Interviewer: How does a binder grip an acidic loop and the largely hydrophobic helix surfaces beside it, when one suits polar partners and the other suits greasy ones? That is the problem at this site on a co-chaperone DjlA N-terminal domain-containing protein from Pseudomonadota.

The target is: MFGMFKSQAPSLELNPRSCLAISLIYCMGADGEMDHEEIGHLHSVLGRSATRQQLEAVVGYARATQPSQFLAEVAPRLRHEQKLCIVLNMIDSAMSDGEAEPGEQRLVMQFAEAFGLTEAELTPHFRTLVAKNGRAVLDH

The starting nanobody is: EVQLVESGGGLVQPGRSLTLSCAASGFIVLGVRMGWYRQAPGKQRELVAAIGVSGTDYADSVKGRFTISRDNAKNSIYLQMNSLRPEDTALYYCAALRRSGSPAYWGQGTQVTVSS

The predicted pose of the binder on its target:
Amino acid sequence: MFGMFKSQAPSLELNPRSCLAISLIYCMGADGEMDHEEIGHLHSVLGRSATRQQLEAVVGYARATQPSQFLAEVAPRLRHEQKLCIVLNMIDSAMSDGEAEPGEQRLVMQFAEAFGLTEAELTPHFRTLVAKNGRAVLDH
Amino acid sequence: EVQLVESGGGLVQPGRSLTLSCAASGFIVLGVRMGWYRQAPGKQRELVAAIGVSGTDYADSVKGRFTISRDNAKNSIYLQMNSLRPEDTALYYCAALRRSGSPAYWGQGTQVTVSS
Repeated sequence: MFGMFKSQAPSLELNPRSCLAISLIYCMGADGEMDHEEIGHLHSVLGRSATRQQLEAVVGYARATQPSQFLAEVAPRLRHEQKLCIVLNMIDSAMSDGEAEPGEQRLVMQFAEAFGLTEAELTPHFRTLVAKNGRAVLDH
Repeated sequence: EVQLVESGGGLVQPGRSLTLSCAASGFIVLGVRMGWYRQAPGKQRELVAAIGVSGTDYADSVKGRFTISRDNAKNSIYLQMNSLRPEDTALYYCAALRRSGSPAYWGQGTQVTVSS
């Protein structure tokens, strides 16, 4: 059950939590395999009462829908604080030991543009998240 | 659209210095591992220097002579090349690196020629 299923997109409710989950799946690579830790994180993001069917629905949506199409649909419906929360979570998720893959950072900037978040607004948060995730400084 | 634009190459005499610049657009250099590569005629492209959050790394042939640096405000990286030798003659490329160390994006290159 693992192809592109554009027909599944209309059956999913694109509430703010689902939007965050979908955004994180794009960061992970929608066509890639997810391990138990990634699945657990997505479940946590969707909320305590989230069902397996809801998790499968957001994964299916992300696999069937390009980021530009998703952003066009949800950007007018999200509040500024929700947009910022989503993008900051994407930045945090993209970082491994304080460094991001260039392709993931490109995706983050695509989201920021669609959400009307400026580089000036994001730069202080980006600096903080680089420091938070830069755990190599703890090694001697 | 990701772009990496190198500049600062040229013809210099042995023993002199040169600074290469790489301006990035389409991503923020802070938090991405960046590198300088070079390719001499007839040779494979080789890593010269890299910079990331955890520090810098250099090819043995350039240690002590070259310094990589980053200016986050200008979204740029630099390569300061001191005590240049004829064997440093190459086309120098800026690259954005995956965590694996492999290049994901390349610049077009800037020529450095060290000759009397």

Designer: The structures and outcomes we discuss are computed predictions, and real binding may differ. Numbering runs sequentially along each chain, without an antibody scheme.

Interviewer: Binder Gly52, in CDR2, grazes target Glu99. Should Gly52 to Arg bind worse than the starting design?

Designer: No, it is predicted to bind about the same, so the start remains the running best. Arginine could in principle pair with glutamate, but the variant's placement is too uncertain to tell.

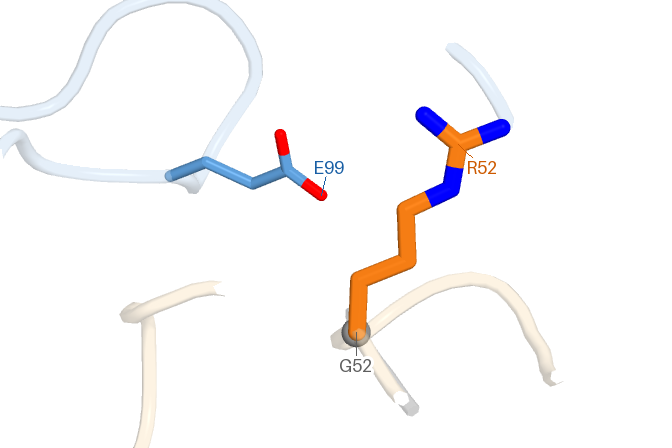
Binder Gly52 to Arg near target Glu99, with the old side chain gray, the new one orange and target residues blue. The close-ups each come from a single predicted structure, whose polar contacts are dashed; the text counts only contacts that most of the models share.

Interviewer: Binder Arg33, in CDR1, also brushes target Glu99. Should I prioritize Arg33 to Tyr?

Designer: No, predicted binding falls. No reliable arrangement emerges, though removing a positive charge near an acidic loop may cost some attraction.

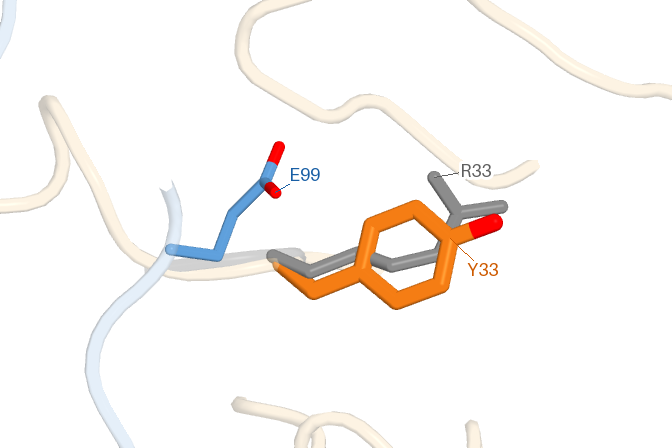
Binder Arg33 to Tyr near target Glu99.

Interviewer: Binder Gly31, in CDR1, hydrogen bonds with target Ala100, backbone to backbone. Does Gly31 to Tyr improve binding?

Designer: No, it is expected to bind worse. The new contacts are unclear, but where two backbones approach so closely, there may be no room for a ring.

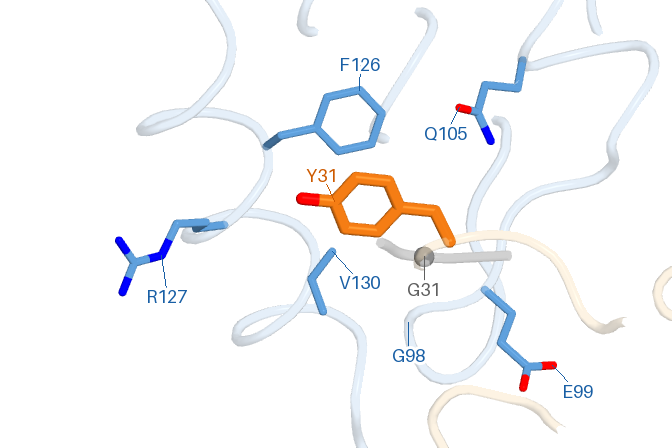
Binder Gly31 to Tyr, with target Glu99, Gln105 and Phe126.

Interviewer: Next door, binder Val32 rests on target Pro102 and Gln105. Does Val32 to Phe strengthen, weaken or preserve binding?

Designer: It weakens it, by this prediction, and leaves the docking uncertain. Phenylalanine is still hydrophobic, so I suspect its size is the trouble.

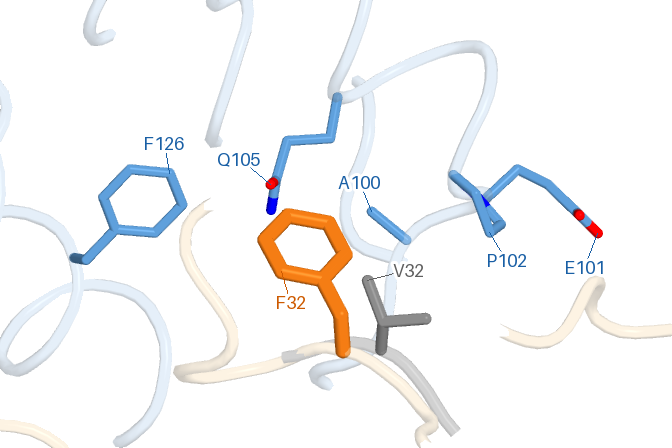
Binder Val32 to Phe, with target Ala100, Pro102 and Gln105.

Interviewer: Binder Arg99, in CDR3, forms salt bridges with target Glu101 and Glu104, bonds to the backbones of Ala94 and Glu99, and touches Ser96. Should Arg99 to Gly, together with Arg33 to Asp near target Glu99, bind worse than the running best?

Designer: Yes, it is predicted to be worse, with no dependable geometry. Removing both arginines and adding an acid probably suits the acidic loop poorly, though I cannot divide the blame.

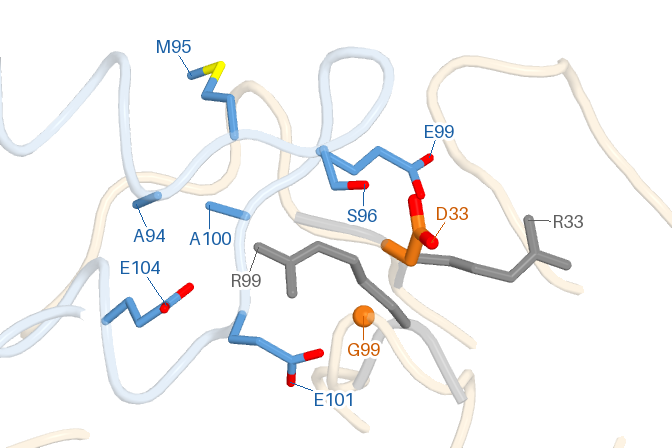
Binder Arg99 to Gly and Arg33 to Asp, overlaid on the earlier design's pose, with target Glu99, Glu101 and Glu104.

Interviewer: Binder Leu30, in CDR1, lies against target Phe126, Arg127 and Val130, and its backbone bonds to Gln105. Is Leu30 to Asp worth prioritizing?

Designer: No, modelled binding falls. Its placement is unresolved, but burying a carboxylate against phenylalanine and valine would likely be costly.

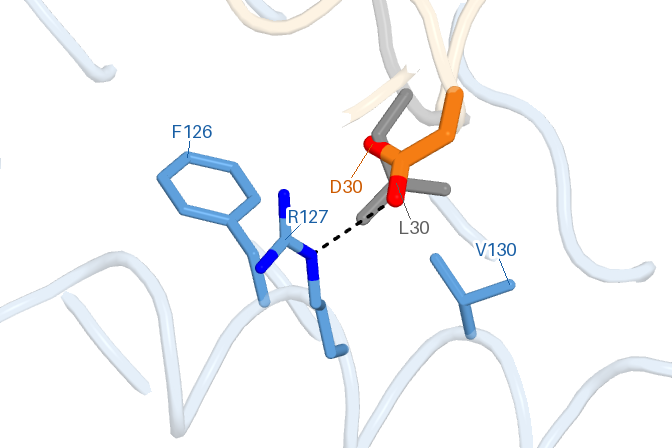
Binder Leu30 to Asp, with target Phe126, Arg127 and Val130.

Interviewer: Does Leu30 to Gly, facing that same patch, make it bind better?

Designer: No, it is predicted to bind worse, again without a settled structure. Glycine brings no charge, so both results suggest that leucine's hydrophobic packing itself matters.

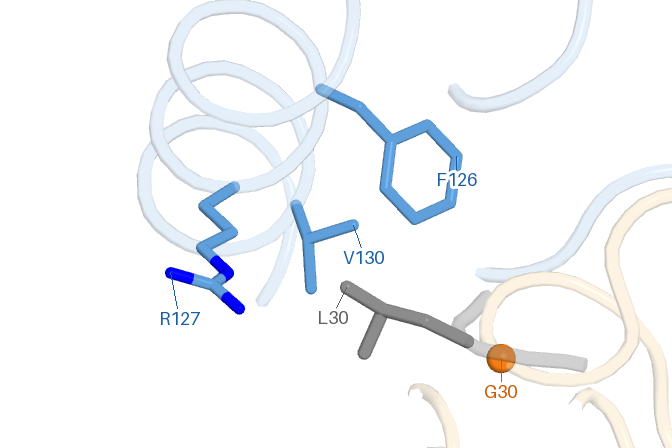
Binder Leu30 to Gly, with target Phe126, Arg127 and Val130.

Interviewer: Return to binder Arg99, with its salt bridges to target Glu101 and Glu104. What is your estimate for Arg99 to His?

Designer: It strengthens predicted binding, and this variant becomes the running best. His99 gives up the salt bridges but packs against target Glu101, hydrogen bonds to it through side chain and backbone, and keeps the bond to the backbone of target Glu99. Elsewhere, binder Gly26 gains a backbone hydrogen bond to target Glu119, binder Ile28 reaches target Leu122, and binder Tyr105 meets target Arg106. The shorter side chain may let the whole nanobody settle more snugly.

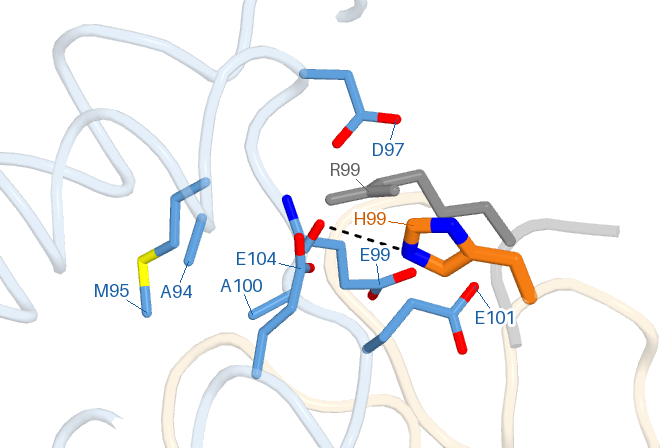
Binder Arg99 to His, with target Glu99, Glu101 and Glu104.

Interviewer: Binder Ile28, in CDR1, now touches target Met109, Glu119, Leu122 and Phe126, with a backbone bond to Gln105. Binder Arg98, in CDR3, skims target Glu101 and Pro102. Should Ile28 to Thr with Arg98 to Asn bind worse?

Designer: Yes, far worse in the prediction, and the contacts cannot be trusted. Less hydrophobic surface at 28, the lost charge at 98, or both could be responsible.

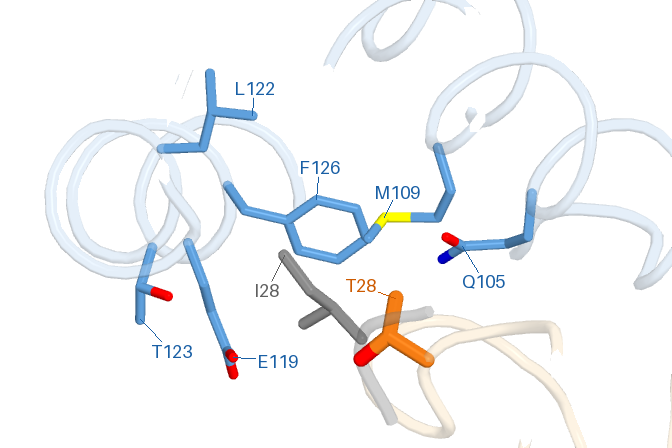
Binder Ile28 to Thr, with target Met109, Leu122 and Phe126.

Interviewer: Binder Gly31 bonds to target Ala100, and binder Ala96, in CDR3, sits against target Pro102. Should I prioritize Gly31 to Leu with Ala96 to Tyr?

Designer: No, expected binding falls sharply, with no clear docking. Both changes add bulk where small residues meet the target, so either might crowd the interface.

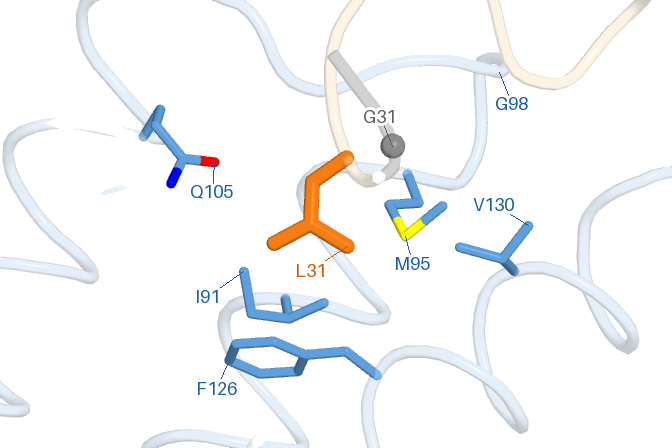
Binder Gly31 to Leu, with target Met95, Gln105 and Phe126.

Interviewer: Take binder Ile28 again, on the patch around target Met109, and binder Arg98, at the edge of the acidic loop. Does Ile28 to Leu with Arg98 to Lys improve binding?

Designer: Yes, predicted binding goes up greatly, and both join His99 in the running best. Leu28 packs against target Gln105, Val108, Met109 and Glu119, and its bond to Gln105 is now backbone to backbone. Lys98 still only skims the loop. Binder Phe27 gains target Arg106, while binder Gly26 loses its bond to target Glu119 and binder Leu30 leaves target Arg127 and Val130. Leucine's different branching may reseat CDR1, but neither change can take the credit alone.

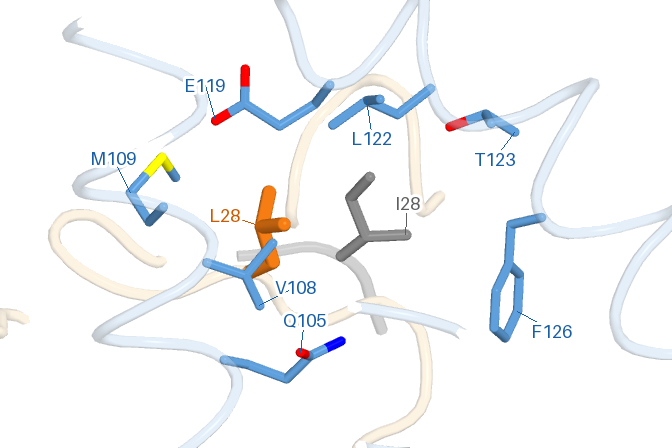
Binder Ile28 to Leu, with target Gln105, Val108, Met109 and Glu119.

Interviewer: Binder Lys98 makes only glancing contact with target Glu101 and Pro102. Does Lys98 to Met strengthen, weaken or preserve binding?

Designer: It weakens it greatly, by this prediction. Methionine touches just as lightly, so local contacts do not explain it. Farther off, binder Leu28 loses its packing on target Gln105 and reverts to the earlier kind of hydrogen bond, binder Phe27 loses target Arg106, and binder Leu30 regains target Arg127 and Val130. A positive charge at 98 may help position the nanobody from a distance.

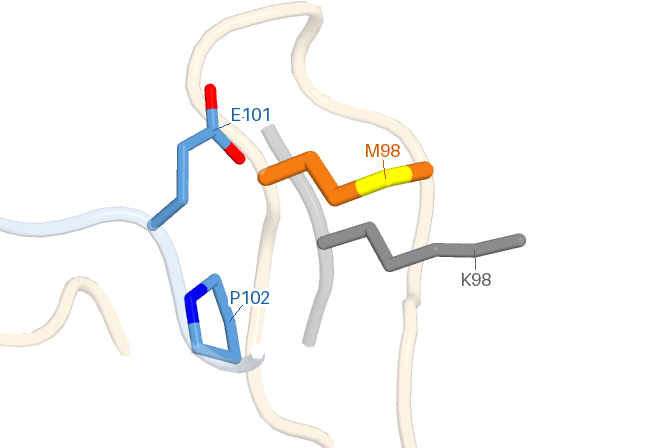
Binder Lys98 to Met, with target Glu101 and Pro102.

Interviewer: Its CDR3 neighbour Leu97 hardly reaches target Pro102. Should Leu97 to Gly bind worse than the running best?

Designer: Yes, it is computed to be far worse, with no reliable placement. So slight a contact cannot account for that. Perhaps leucine supports the shape of CDR3 and glycine loosens it.

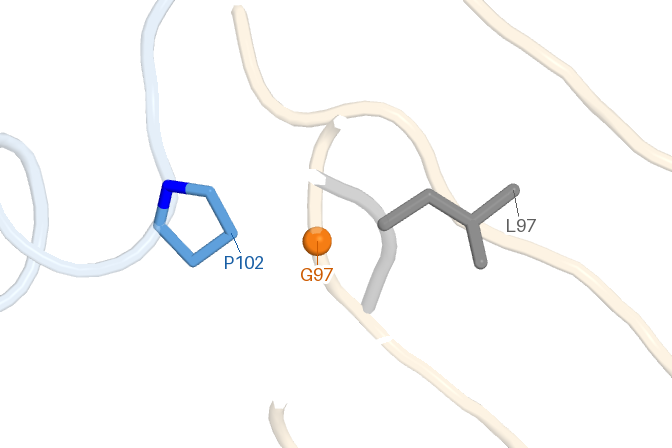
Binder Leu97 to Gly, overlaid on the earlier design's pose, with target Pro102.

Interviewer: Binder Val53, in CDR2, contacts target Met95, Glu99 and Val130, while binder Leu28 covers target Val108 and Met109. Should I prioritize Leu28 to Lys with Val53 to Asn?

Designer: No, predicted binding drops steeply, and the arrangement is uncertain. Both changes put polar groups against largely hydrophobic surfaces, so either could be costly.

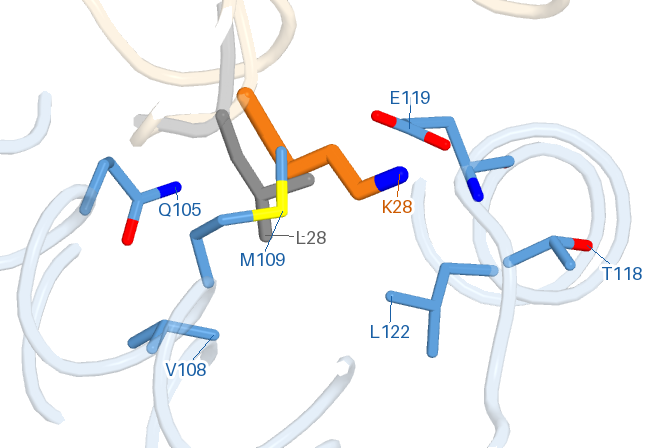
Binder Leu28 to Lys, overlaid on the earlier design's pose, with target Val108, Met109 and Glu119.

Interviewer: Binder Phe27, in CDR1, leans on target Arg106, and binder Ala96 on target Pro102. Does Phe27 to Gln with Ala96 to Met help?

Designer: No, it is expected to bind far worse. Without a trustworthy structure, I can only suggest lost aromatic packing, crowding at the proline, or both.

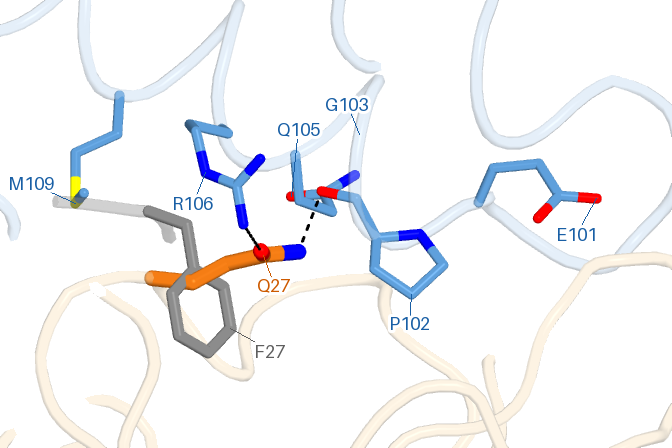
Binder Phe27 to Gln, with target Pro102, Gln105 and Arg106.

Interviewer: Binder Gly52 still grazes target Glu99. What is your estimate for Gly52 to Lys?

Designer: It weakens modelled binding. The lysine scarcely meets target Glu99, although binder Arg33 gains a salt bridge to it. The contacts do not explain the decline. Arginine here is neutral in the starting design, so neither positive residue shows a benefit.

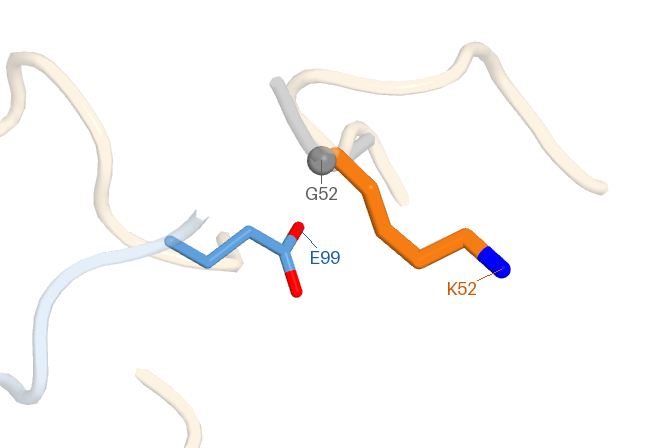
Binder Gly52 to Lys near target Glu99.

Interviewer: Binder Gly31 retains its backbone bond with target Ala100. Should Gly31 to Ala bind worse?

Designer: Yes, far worse by prediction, with the docking unresolved. Since alanine and tyrosine both lose ground, this position probably has no room for a side chain, or needs a backbone shape that glycine adopts most easily.

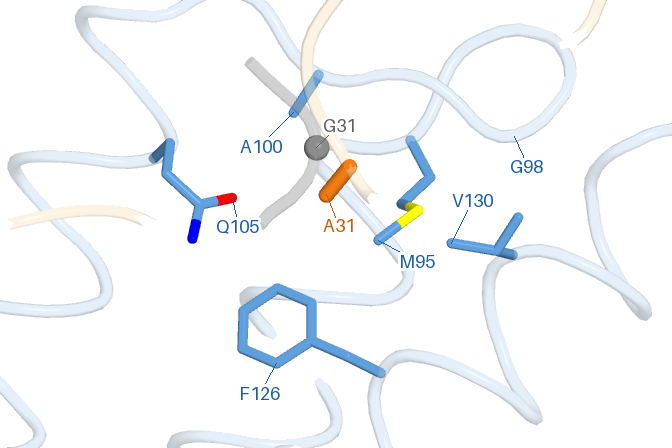
Binder Gly31 to Ala, with target Met95, Ala100 and Gln105.

Interviewer: Binder Val53 nestles against target Met95 and Val130, and its backbone bonds to Glu99. Should I prioritize Val53 to Tyr?

Designer: No, predicted binding falls a long way. Tyrosine keeps the backbone bond but lies along target Val130, Ala131, Gly134 and Val137, leaving Met95. Binder Leu28 also loses its backbone pairing with target Gln105 and its packing against Gln105 and Val108. Accommodating the ring may pull CDR1 out of place.

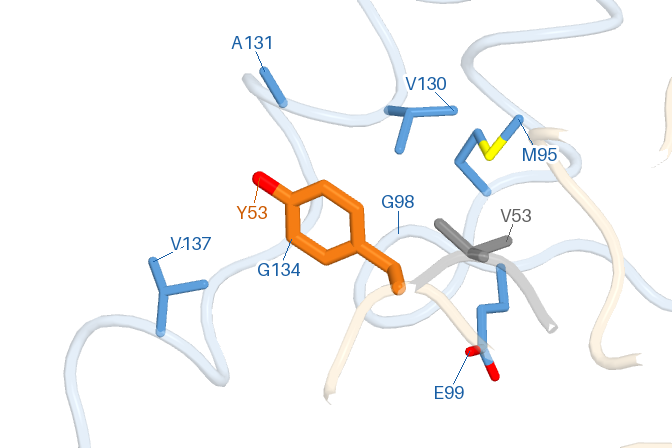
Binder Val53 to Tyr, with target Met95, Glu99, Val130 and Val137.

Interviewer: Which design comes out best overall?

Designer: The one carrying Ile28 to Leu, Arg98 to Lys and Arg99 to His. It is predicted to bind far better than the start, with a confidently modelled interface.

Its sequence is: EVQLVESGGGLVQPGRSLTLSCAASGFLVLGVRMGWYRQAPGKQRELVAAIGVSGTDYADSVKGRFTISRDNAKNSIYLQMNSLRPEDTALYYCAALKHSGSPAYWGQGTQVTVSS

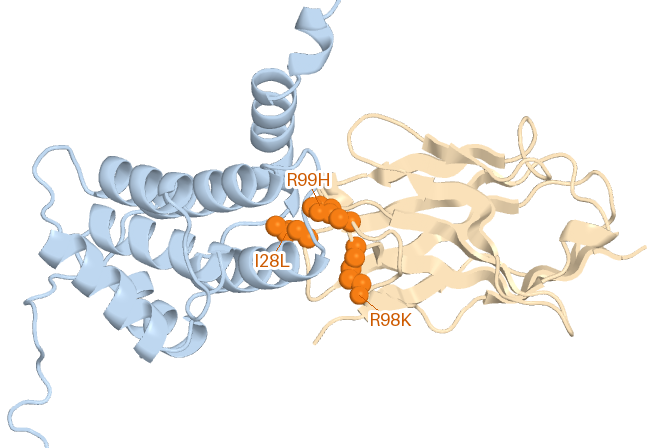
The whole final complex, with the target pale blue, the binder pale orange and side chains that differ from the start as orange spheres.

Interviewer: So what does this target want from a binder?

Designer: On the helices, the predictions favor medium-sized hydrophobic side chains: binder Leu28 on target Val108 and Met109, binder Leu30 on target Ile91 and Phe126, and binder Val53 on target Met95 and Val130. Binder Phe27 adds packing against target Arg106. Backbone hydrogen bonds tie CDR1 to target Gln105 and Ala100, with glycine favored at binder position 31 and the compact Val32 and Ala96 against target Pro102.

At the acidic loop, they favor a hydrogen-bonding histidine over arginine at binder position 99, positive residues at 33 and 98, and leucine kept at 97, even though those last three hardly contact the target. They argue against side chains at 31, aromatic bulk at 32 or 53, and polar residues or glycine on the hydrophobic patches, and they show no reward for extra positive charge at 52.